# Mutating a nanobody against a biotin carboxyl carrier protein

The target is the biotin carboxyl carrier protein subunit of acetyl-CoA carboxylase from Burkholderiales.

Target sequence: MTKQITAPMAGTMWKVLVQEGERFAAGQSLAILESMKMEIPIESEVDGTVDKIMAPEGTVVDEGSVVLTWF

Starting nanobody, numbered sequentially: DVQLVESGGGLVQAGGSLRLSCAASGFTFSSYFMYWGRQAPGKGREWVSDINQSGDRKYYASSVKGRFTISRDNAKNTLYLQMNNLKPEDTALYYCVKPFRDSSGRRGEVWGQGTQVTVSS

The two are predicted to dock like this:
């Protein structure tokens, strides 16, 4: 089964810090969103493994947009 | 004109609590996501929390999650931030923020004047 990491607000995906298949830990920054001229880290609250990157660098996102899926 | 007036800041000991308010006018408050941002001296602006139009979806920066609660009262055009278990690193000027899009579709935001929160150790 896969789960989703979503954006907390509208913005542009500035950096994606993980790759498909990569393990990550709770507290790890997975991506950085640019919004309001700020860098907004998108951090995991759990351990997991990246399934798919749904919002690669340069993607415009809204609140709730899926950034990546994980398992 | 859009006006955002923050209040409720002050000096508080570490571990204490404050409740910030933002009185909003000049727009249909209930139609917009609303944000709290902050800026510590010598640092850049930092997103703190945001809330959707109805108030049923709330988001927090990891540094404040579990300690701060955003809320809104659409009948009173007021945004709130309940801040508990305050730490010295929470010291900052706190801003109410309204997003907008201009006629060209570009994103922007209006920031209030801010209310100072100072947490002493």
């Amino acid at each position: 089964m896969t789960k989703q990491i979503t954006a907390p607000m509208a913005g542009t995906m500035w950096k994606v810090l993980v790759q498909e298949g990569e393990r990550f830990a709770a507290g790890q920054s997975l991506a950085i969103l640019e919004s309001m001229k700020m860098e907004i880290p998108i951090e995991s609250e759990v351990d997991g493994t990246v399934d798919k990157i749904m919002a690669p660098e340069g993607t415009v996102v809204d609140e709730g947009s899926v950034v990546l899926t994980w398992f | 004109d859009v006006q955002l007036v923050e209040s409720g800041g002050g000096l508080v000991q570490a571990g204490g609590s404050l409740r910030l308010s933002c009185a909003a006018s000049g727009f249909t408050f209930s139609s917009y996501f609303m944000y709290w941002g902050r800026q510590a001296p010598g640092k850049g602006r930092e997103w703190v929390s945001d809330i959707n139009q109805s108030g049923d979806r709330k988001y927090y920066a990891s540094s404040v999650k579990g300690r701060f609660t955003i809320s809104r009262d659409n009948a009173k055009n007021t945004l709130y931030l309940q801040m508990n278990n305050l730490k010295p690193e929470d010291t900052a000027l706190y801003y109410c923020v309204k997003p907008f899009r201009d006629s060209s579709g570009r994103r922007g935001e209006v920031w209030g004047q801010g209310t100072q929160v100072t947490v002493s150790s």

All structures and binding outcomes here are predictions from modeled complexes, not measurements.

## Round 1: Y59F

With Y59F, binding is predicted to be compromised. The mutation removes a hydroxyl from the binder's CDR2. Neither the variant nor the starting design docks reliably, so contacts cannot explain the drop. The start remains the baseline.

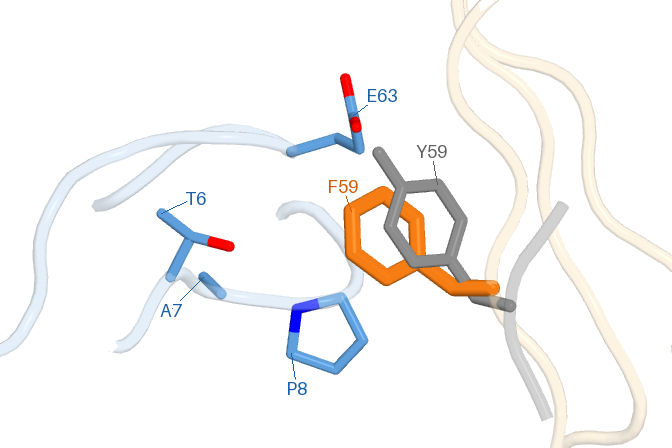
Y59F, with the old side chain gray, the new one orange, and target Thr6, Ala7, Pro8 and Glu63 blue. These views use one predicted model apiece and draw its polar contacts as dashes; only those that persist from model to model count as bonds in the text.

## Round 2: S54N

The S54N variant is predicted to perform on par with the baseline. Asn54, in CDR2, finds no lasting partner on the target, and the mutation is set aside.

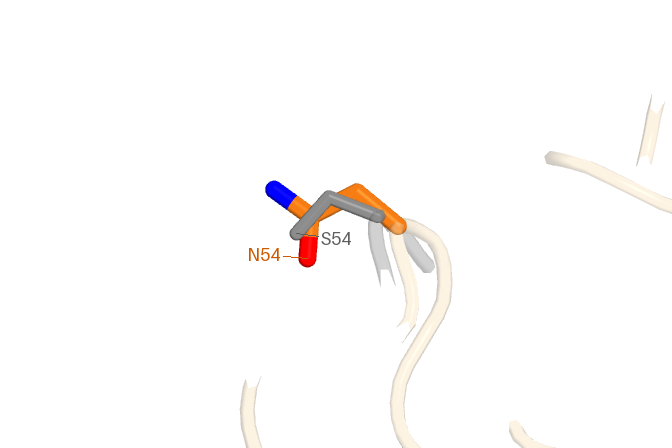
S54N, with no target residue near enough to draw.

## Round 3: P99F

The modeled grip of the P99F variant loosens. An aromatic ring replaces a rigid proline in CDR3, but without a dependable pose the cause is unclear. The baseline stays.

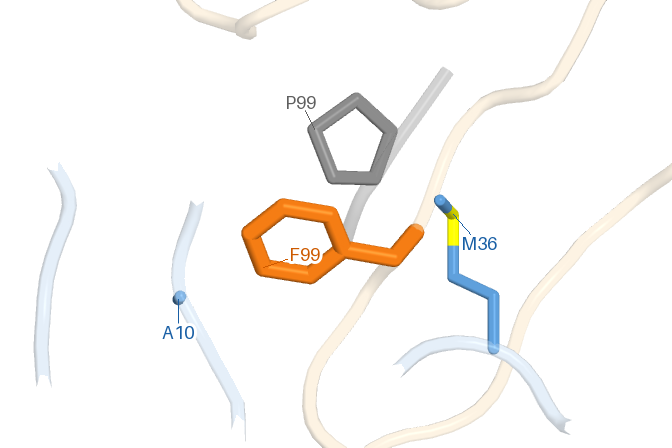
P99F beside target Ala10 and Met36.

## Round 4: D50M and R57Y

D50M with R57Y is expected to weaken binding. Two CDR2 charges disappear and the binder's placement remains uncertain, leaving no contacts to interpret. Neither mutation is kept.

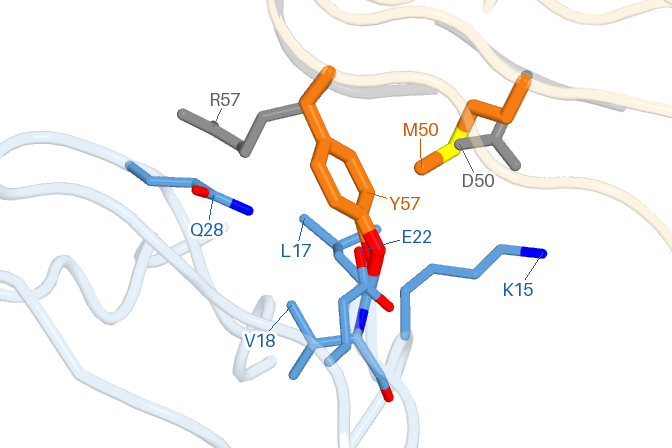
D50M and R57Y, with the old binder laid onto the new pose, near target Lys15, Leu17, Val18, Glu22 and Gln28.

## Round 5: Y35H and D50F

Here's what Y35H and D50F do: they lower predicted affinity. CDR1 gets a smaller polar ring and CDR2 a hydrophobic one. Docking is again too uncertain to supply a reason, and both are dropped.

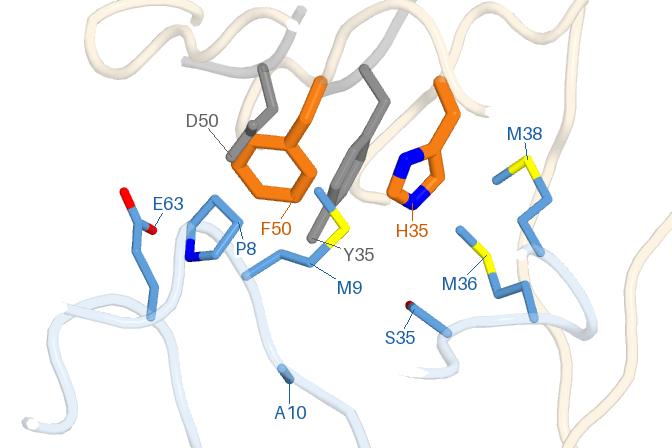
Y35H and D50F with target residues including Pro8, Met9 and Met36.

## Round 6: F33L and S54N

F33L with S54N is likely an improvement. A credible pose emerges, with Leu33 in CDR1 resting against target Glu63 and Asn54 holding no stable contact. Since S54N alone changes little, leucine probably drives the gain, perhaps by fitting where a ring cannot. Both enter the baseline.

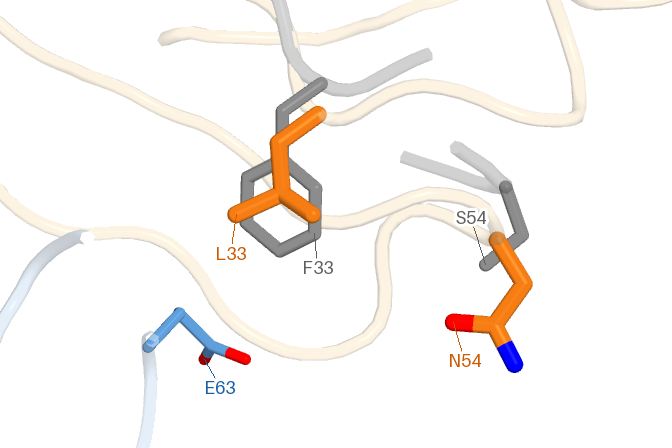
F33L and S54N with target Glu63.

## Round 7: Y35F and N52Y

With Y35F and N52Y, binding is predicted to be badly compromised. In the baseline, Tyr35 lies against target Met9 and Met36, while Asn52 in CDR2 grazes target Glu63. The variant loses its defined pose and is discarded. Tyrosine may crowd position 52, but the two effects cannot be separated.

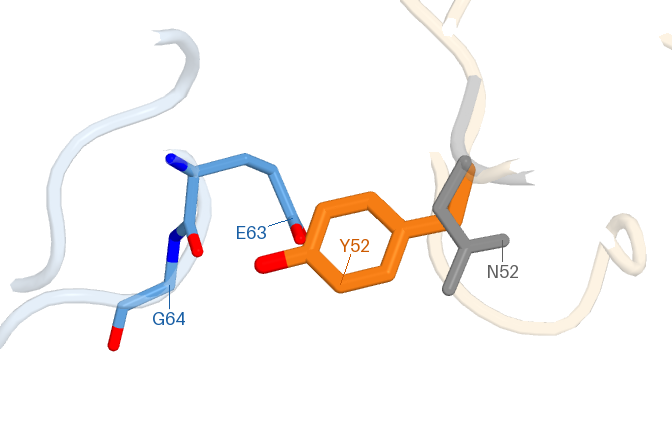
N52Y, laid onto the earlier design's pose, near target Glu63 and Gly64.

## Round 8: D50Y and R107I

The D50Y and R107I variant is computed to perform far worse than the baseline. Beforehand, Asp50 skims target Pro8 and Met9, and Arg107 in CDR3 meets target Gly11 and hydrogen-bonds to Thr12. Afterward, no reliable pose remains. Added bulk at 50 or the missing hydrogen-bond donor could be responsible, and neither change is kept.

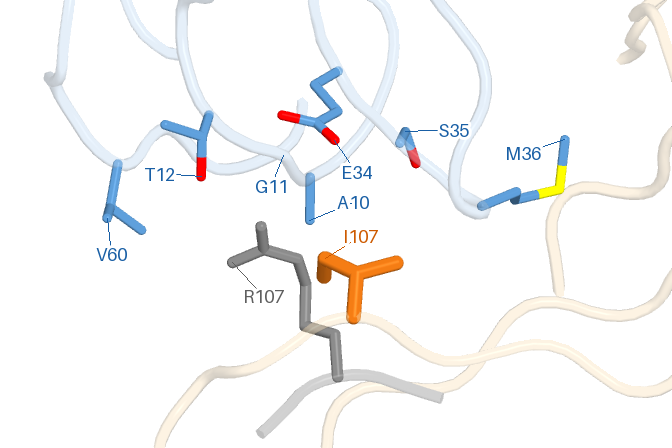
R107I with target residues including Gly11 and Thr12.

## Round 9: Y35L

The predicted grip of the Y35L variant tightens. Leu35 contacts target Met9 and Met36, just as tyrosine does. With the partners unchanged, the likely explanation is fit: a compact aliphatic group may nestle better against flexible, nonpolar methionines. Leu35 joins the baseline.

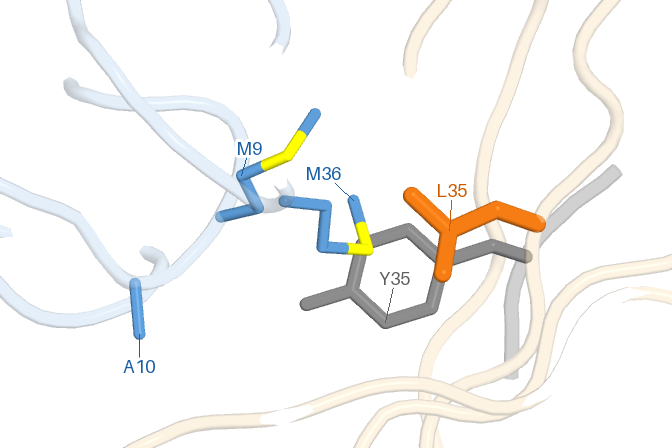
Y35L beside target Met9, Ala10 and Met36.

## Round 10: R57N and E109D

R57N with E109D is expected to weaken binding. Arg57's packing and salt bridge with target Glu63 give way to a hydrogen bond from Asn57. In CDR3, Asp109 preserves the contact with target Met36. Elsewhere, binder Asp50 settles against target Pro8, but binder Arg101 loses its salt bridge to target Asp62. Poorer charge pairing plausibly explains the decline, and the baseline stands.

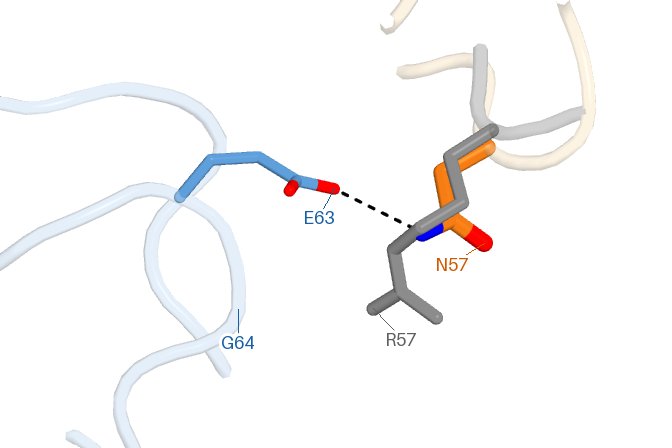
R57N near target Glu63 and Gly64.

## Round 11: P99F and R107G

Here's what P99F and R107G do: they raise computed affinity. Where Pro99 has no consistent contact, Phe99 reaches target Met9, Ala10 and Met36. Gly107 gives up arginine's contact with target Gly11.

The interface also shifts. Binder Asp50 meets target Pro8, and binder Tyr59 hydrogen-bonds to target Thr6 and the Ala7 backbone, while framework Arg45, Trp47 and Trp111 leave target Met38. P99F alone is unfavorable in round 3, so the ring may need room made by Gly107 or the earlier leucines. Both mutations carry forward.

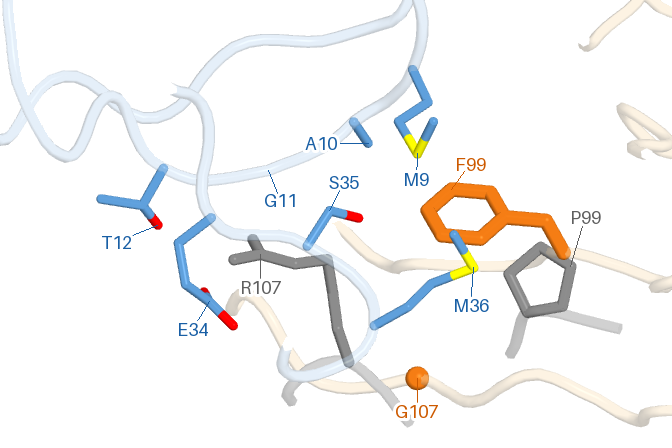
P99F and R107G with target residues including Met9, Ala10, Gly11 and Met36.

## Round 12: L35D

L35D is likely a major setback. Leu35 sits against target Met9 and Met36, whereas the aspartate variant has no convincing pose. Burying a carboxylate against these nonpolar side chains is probably costly, and leucine stays.

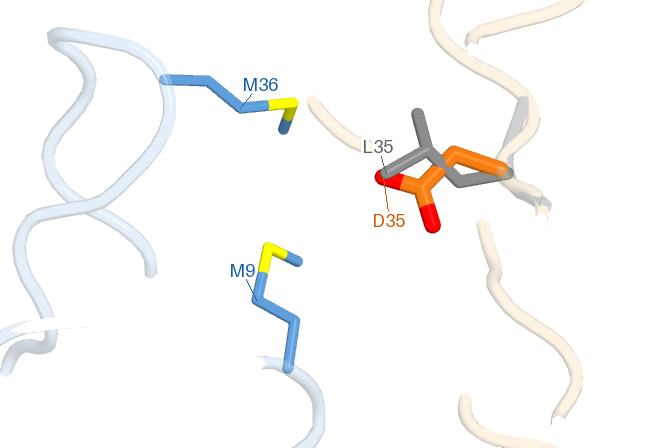
L35D, laid onto the earlier design's pose, beside target Met9 and Met36.

## Round 13: L33K and Y59I

With L33K and Y59I, predicted binding is severely compromised. Baseline Leu33 touches target Met9 and Glu63. Binder Tyr59 lies along target Ala7, Pro8 and Glu63, hydrogen-bonding to Thr6, Glu63 and the Ala7 backbone. The variant no longer docks reliably and is dropped. Isoleucine cannot supply those bonds, and lysine brings charge near a methionine, so either could contribute.

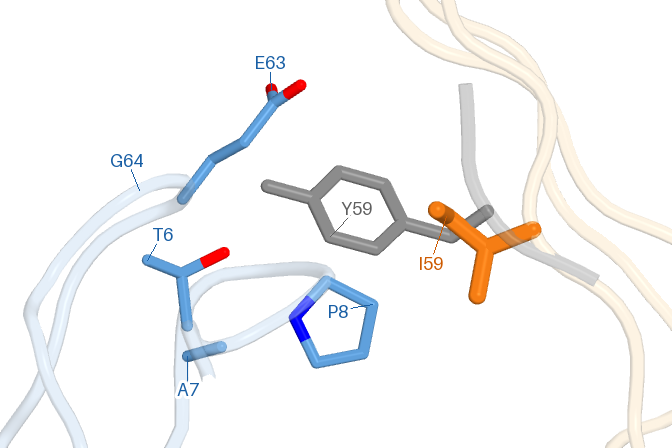
Y59I among target Thr6, Ala7, Pro8, Glu63 and Gly64.

## Round 14: Y32H and R101K

The Y32H and R101K variant is predicted to outperform the baseline. Neither residue at CDR1 position 32 engages the target steadily. Arg101 rests on target Ala10 and Gly11, while Lys101 keeps Ala10 and forms a salt bridge with target Asp62.

Binder Arg106 gains a hydrogen bond to target Thr12 and binder Trp111 regains target Met38, although Tyr59 loses its bonds to target Thr6 and Ala7. The new charge pair may help, but its effect is not isolated. Both mutations are kept.

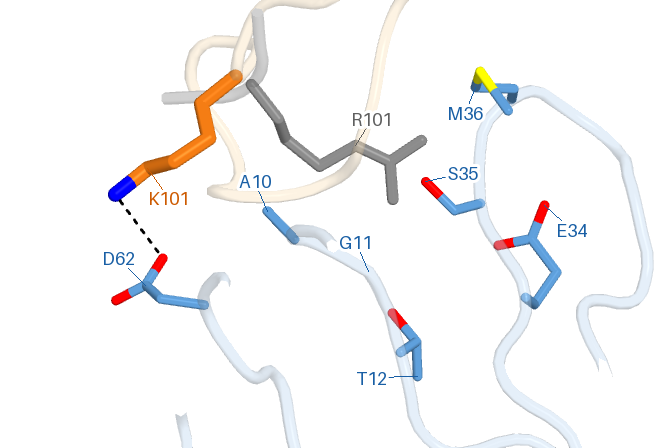
R101K with target residues including Ala10, Gly11 and Asp62.

## Round 15: K101I and R106Y

The modeled grip of the K101I and R106Y variant loosens sharply. Ile101 still touches target Ala10 but cannot pair with Asp62, and Tyr106 lacks arginine's hydrogen bond to target Thr12. These polar CDR3 links appear to matter, and the baseline retains them.

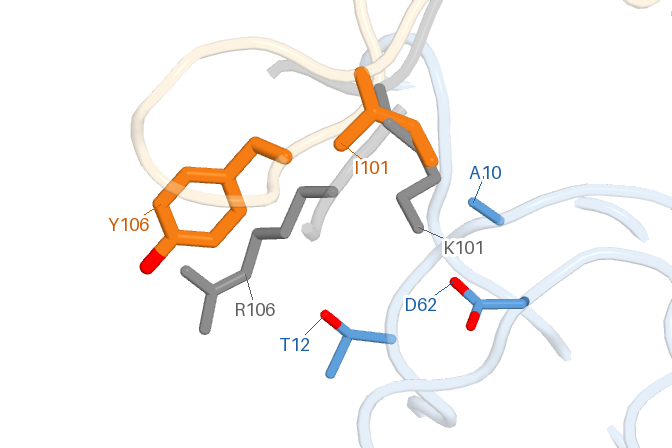
K101I and R106Y near target Ala10, Thr12 and Asp62.

## Round 16: F99L and E109S

F99L with E109S is expected to weaken binding greatly. Both positions still contact target Met36, but Leu99 no longer reaches target Met9 or Ala10. Binder Lys101 also slips off Ala10, and Arg106 loses its bond to target Thr12. The larger ring may brace CDR3, though E109S could share the blame. Neither is adopted.

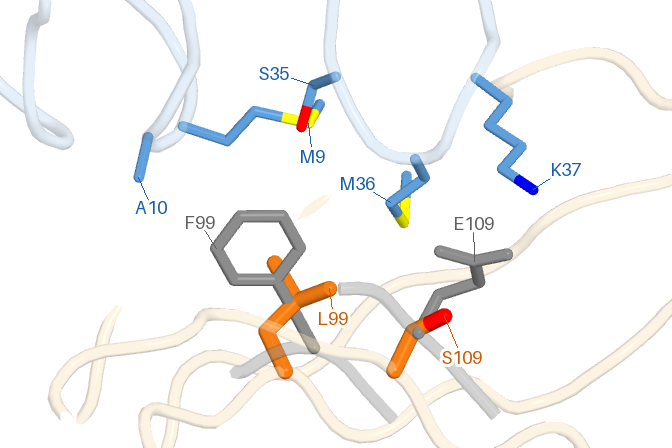
F99L and E109S with target Met9, Ala10, Ser35, Met36 and Lys37.

## Round 17: N52Q and G107H

Here's what N52Q and G107H do: they lower predicted affinity steeply. Gln52 turns a glancing contact with target Glu63 into packing and a hydrogen bond. His107 presses on target Ser35, where glycine only brushes Ala10, Gly11, Ser35 and Met36. Binder Tyr59 recovers its bonds to target Thr6 and Ala7, but Arg106 loses target Thr12.

These contacts do not readily explain so large a drop, though histidine may displace CDR3. The baseline holds.

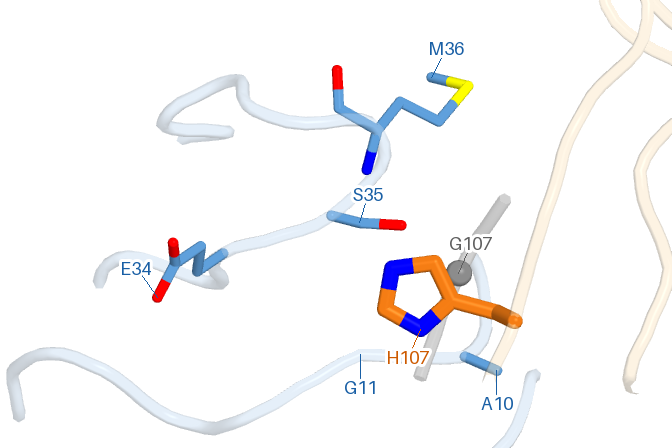
G107H beside target Ala10, Gly11, Glu34, Ser35 and Met36.

## Round 18: R57Y and G107K

R57Y with G107K is likely a large setback. The pose becomes uncertain. Tyrosine cannot replace Arg57's salt bridge to target Glu63, and lysine may crowd the spot where Gly107 skims the target. Neither explanation is tested alone, and both mutations are discarded.

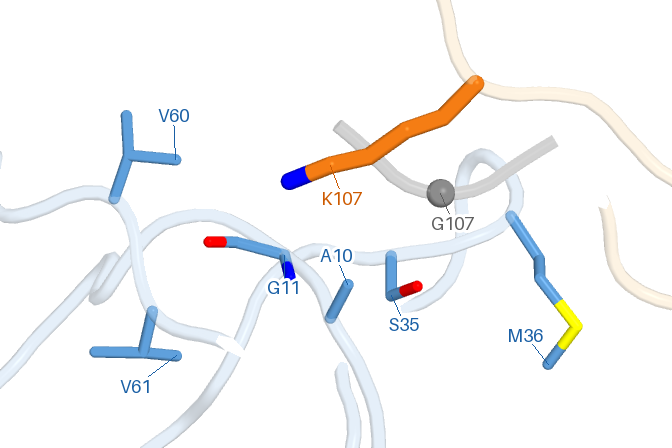
G107K, laid onto the earlier design's pose, near target residues including Ala10, Gly11, Ser35 and Met36.

## The final design

The best design comes from round 14 and is predicted to bind far better than the start, with a confidently modeled interface. It carries Y32H, F33L, Y35L, S54N, P99F, R101K and R107G.

Final sequence: DVQLVESGGGLVQAGGSLRLSCAASGFTFSSHLMLWGRQAPGKGREWVSDINQNGDRKYYASSVKGRFTISRDNAKNTLYLQMNNLKPEDTALYYCVKFFKDSSGRGGEVWGQGTQVTVSS

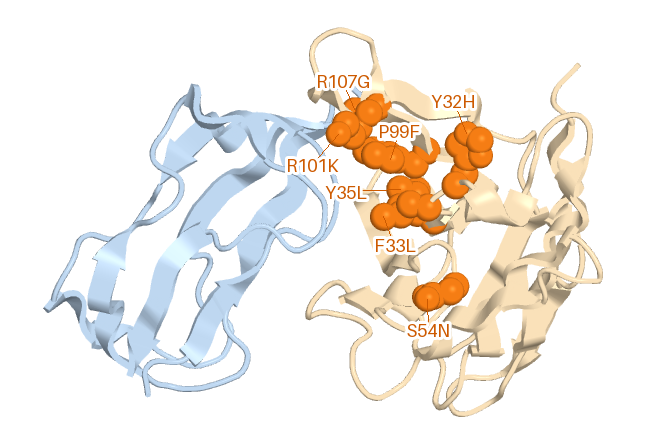
The final complex, with the target pale blue, the binder pale orange and side chains that differ from the start as orange spheres.

## What this target wants from a binder

The predictions favor nonpolar cover for target Met9, Ala10 and Met36: leucine at binder position 35 and, alongside Gly107, phenylalanine at 99. Binder Glu109 also contacts Met36. Framework Trp47 extends the cover over target Pro8, Met9 and Ile40, and Trp111 over target Met38.

Around this patch, they favor positive and polar partners for the target's acids. Binder Arg57 and Tyr59 engage target Glu63, with Leu33 packed beside it, and binder Lys101 pairs with target Asp62. Framework Ser62 and Lys65 meet target Glu43 and Glu45, respectively, while binder Arg106 hydrogen-bonds to target Thr12.

The clearest thing to avoid is a negative charge at binder position 35. Paired mutations also argue, less directly, against removing the positive charges at 57, 101 and 106, replacing Tyr59 or Phe99 with aliphatic residues, or enlarging Asp50, Asn52 or Gly107.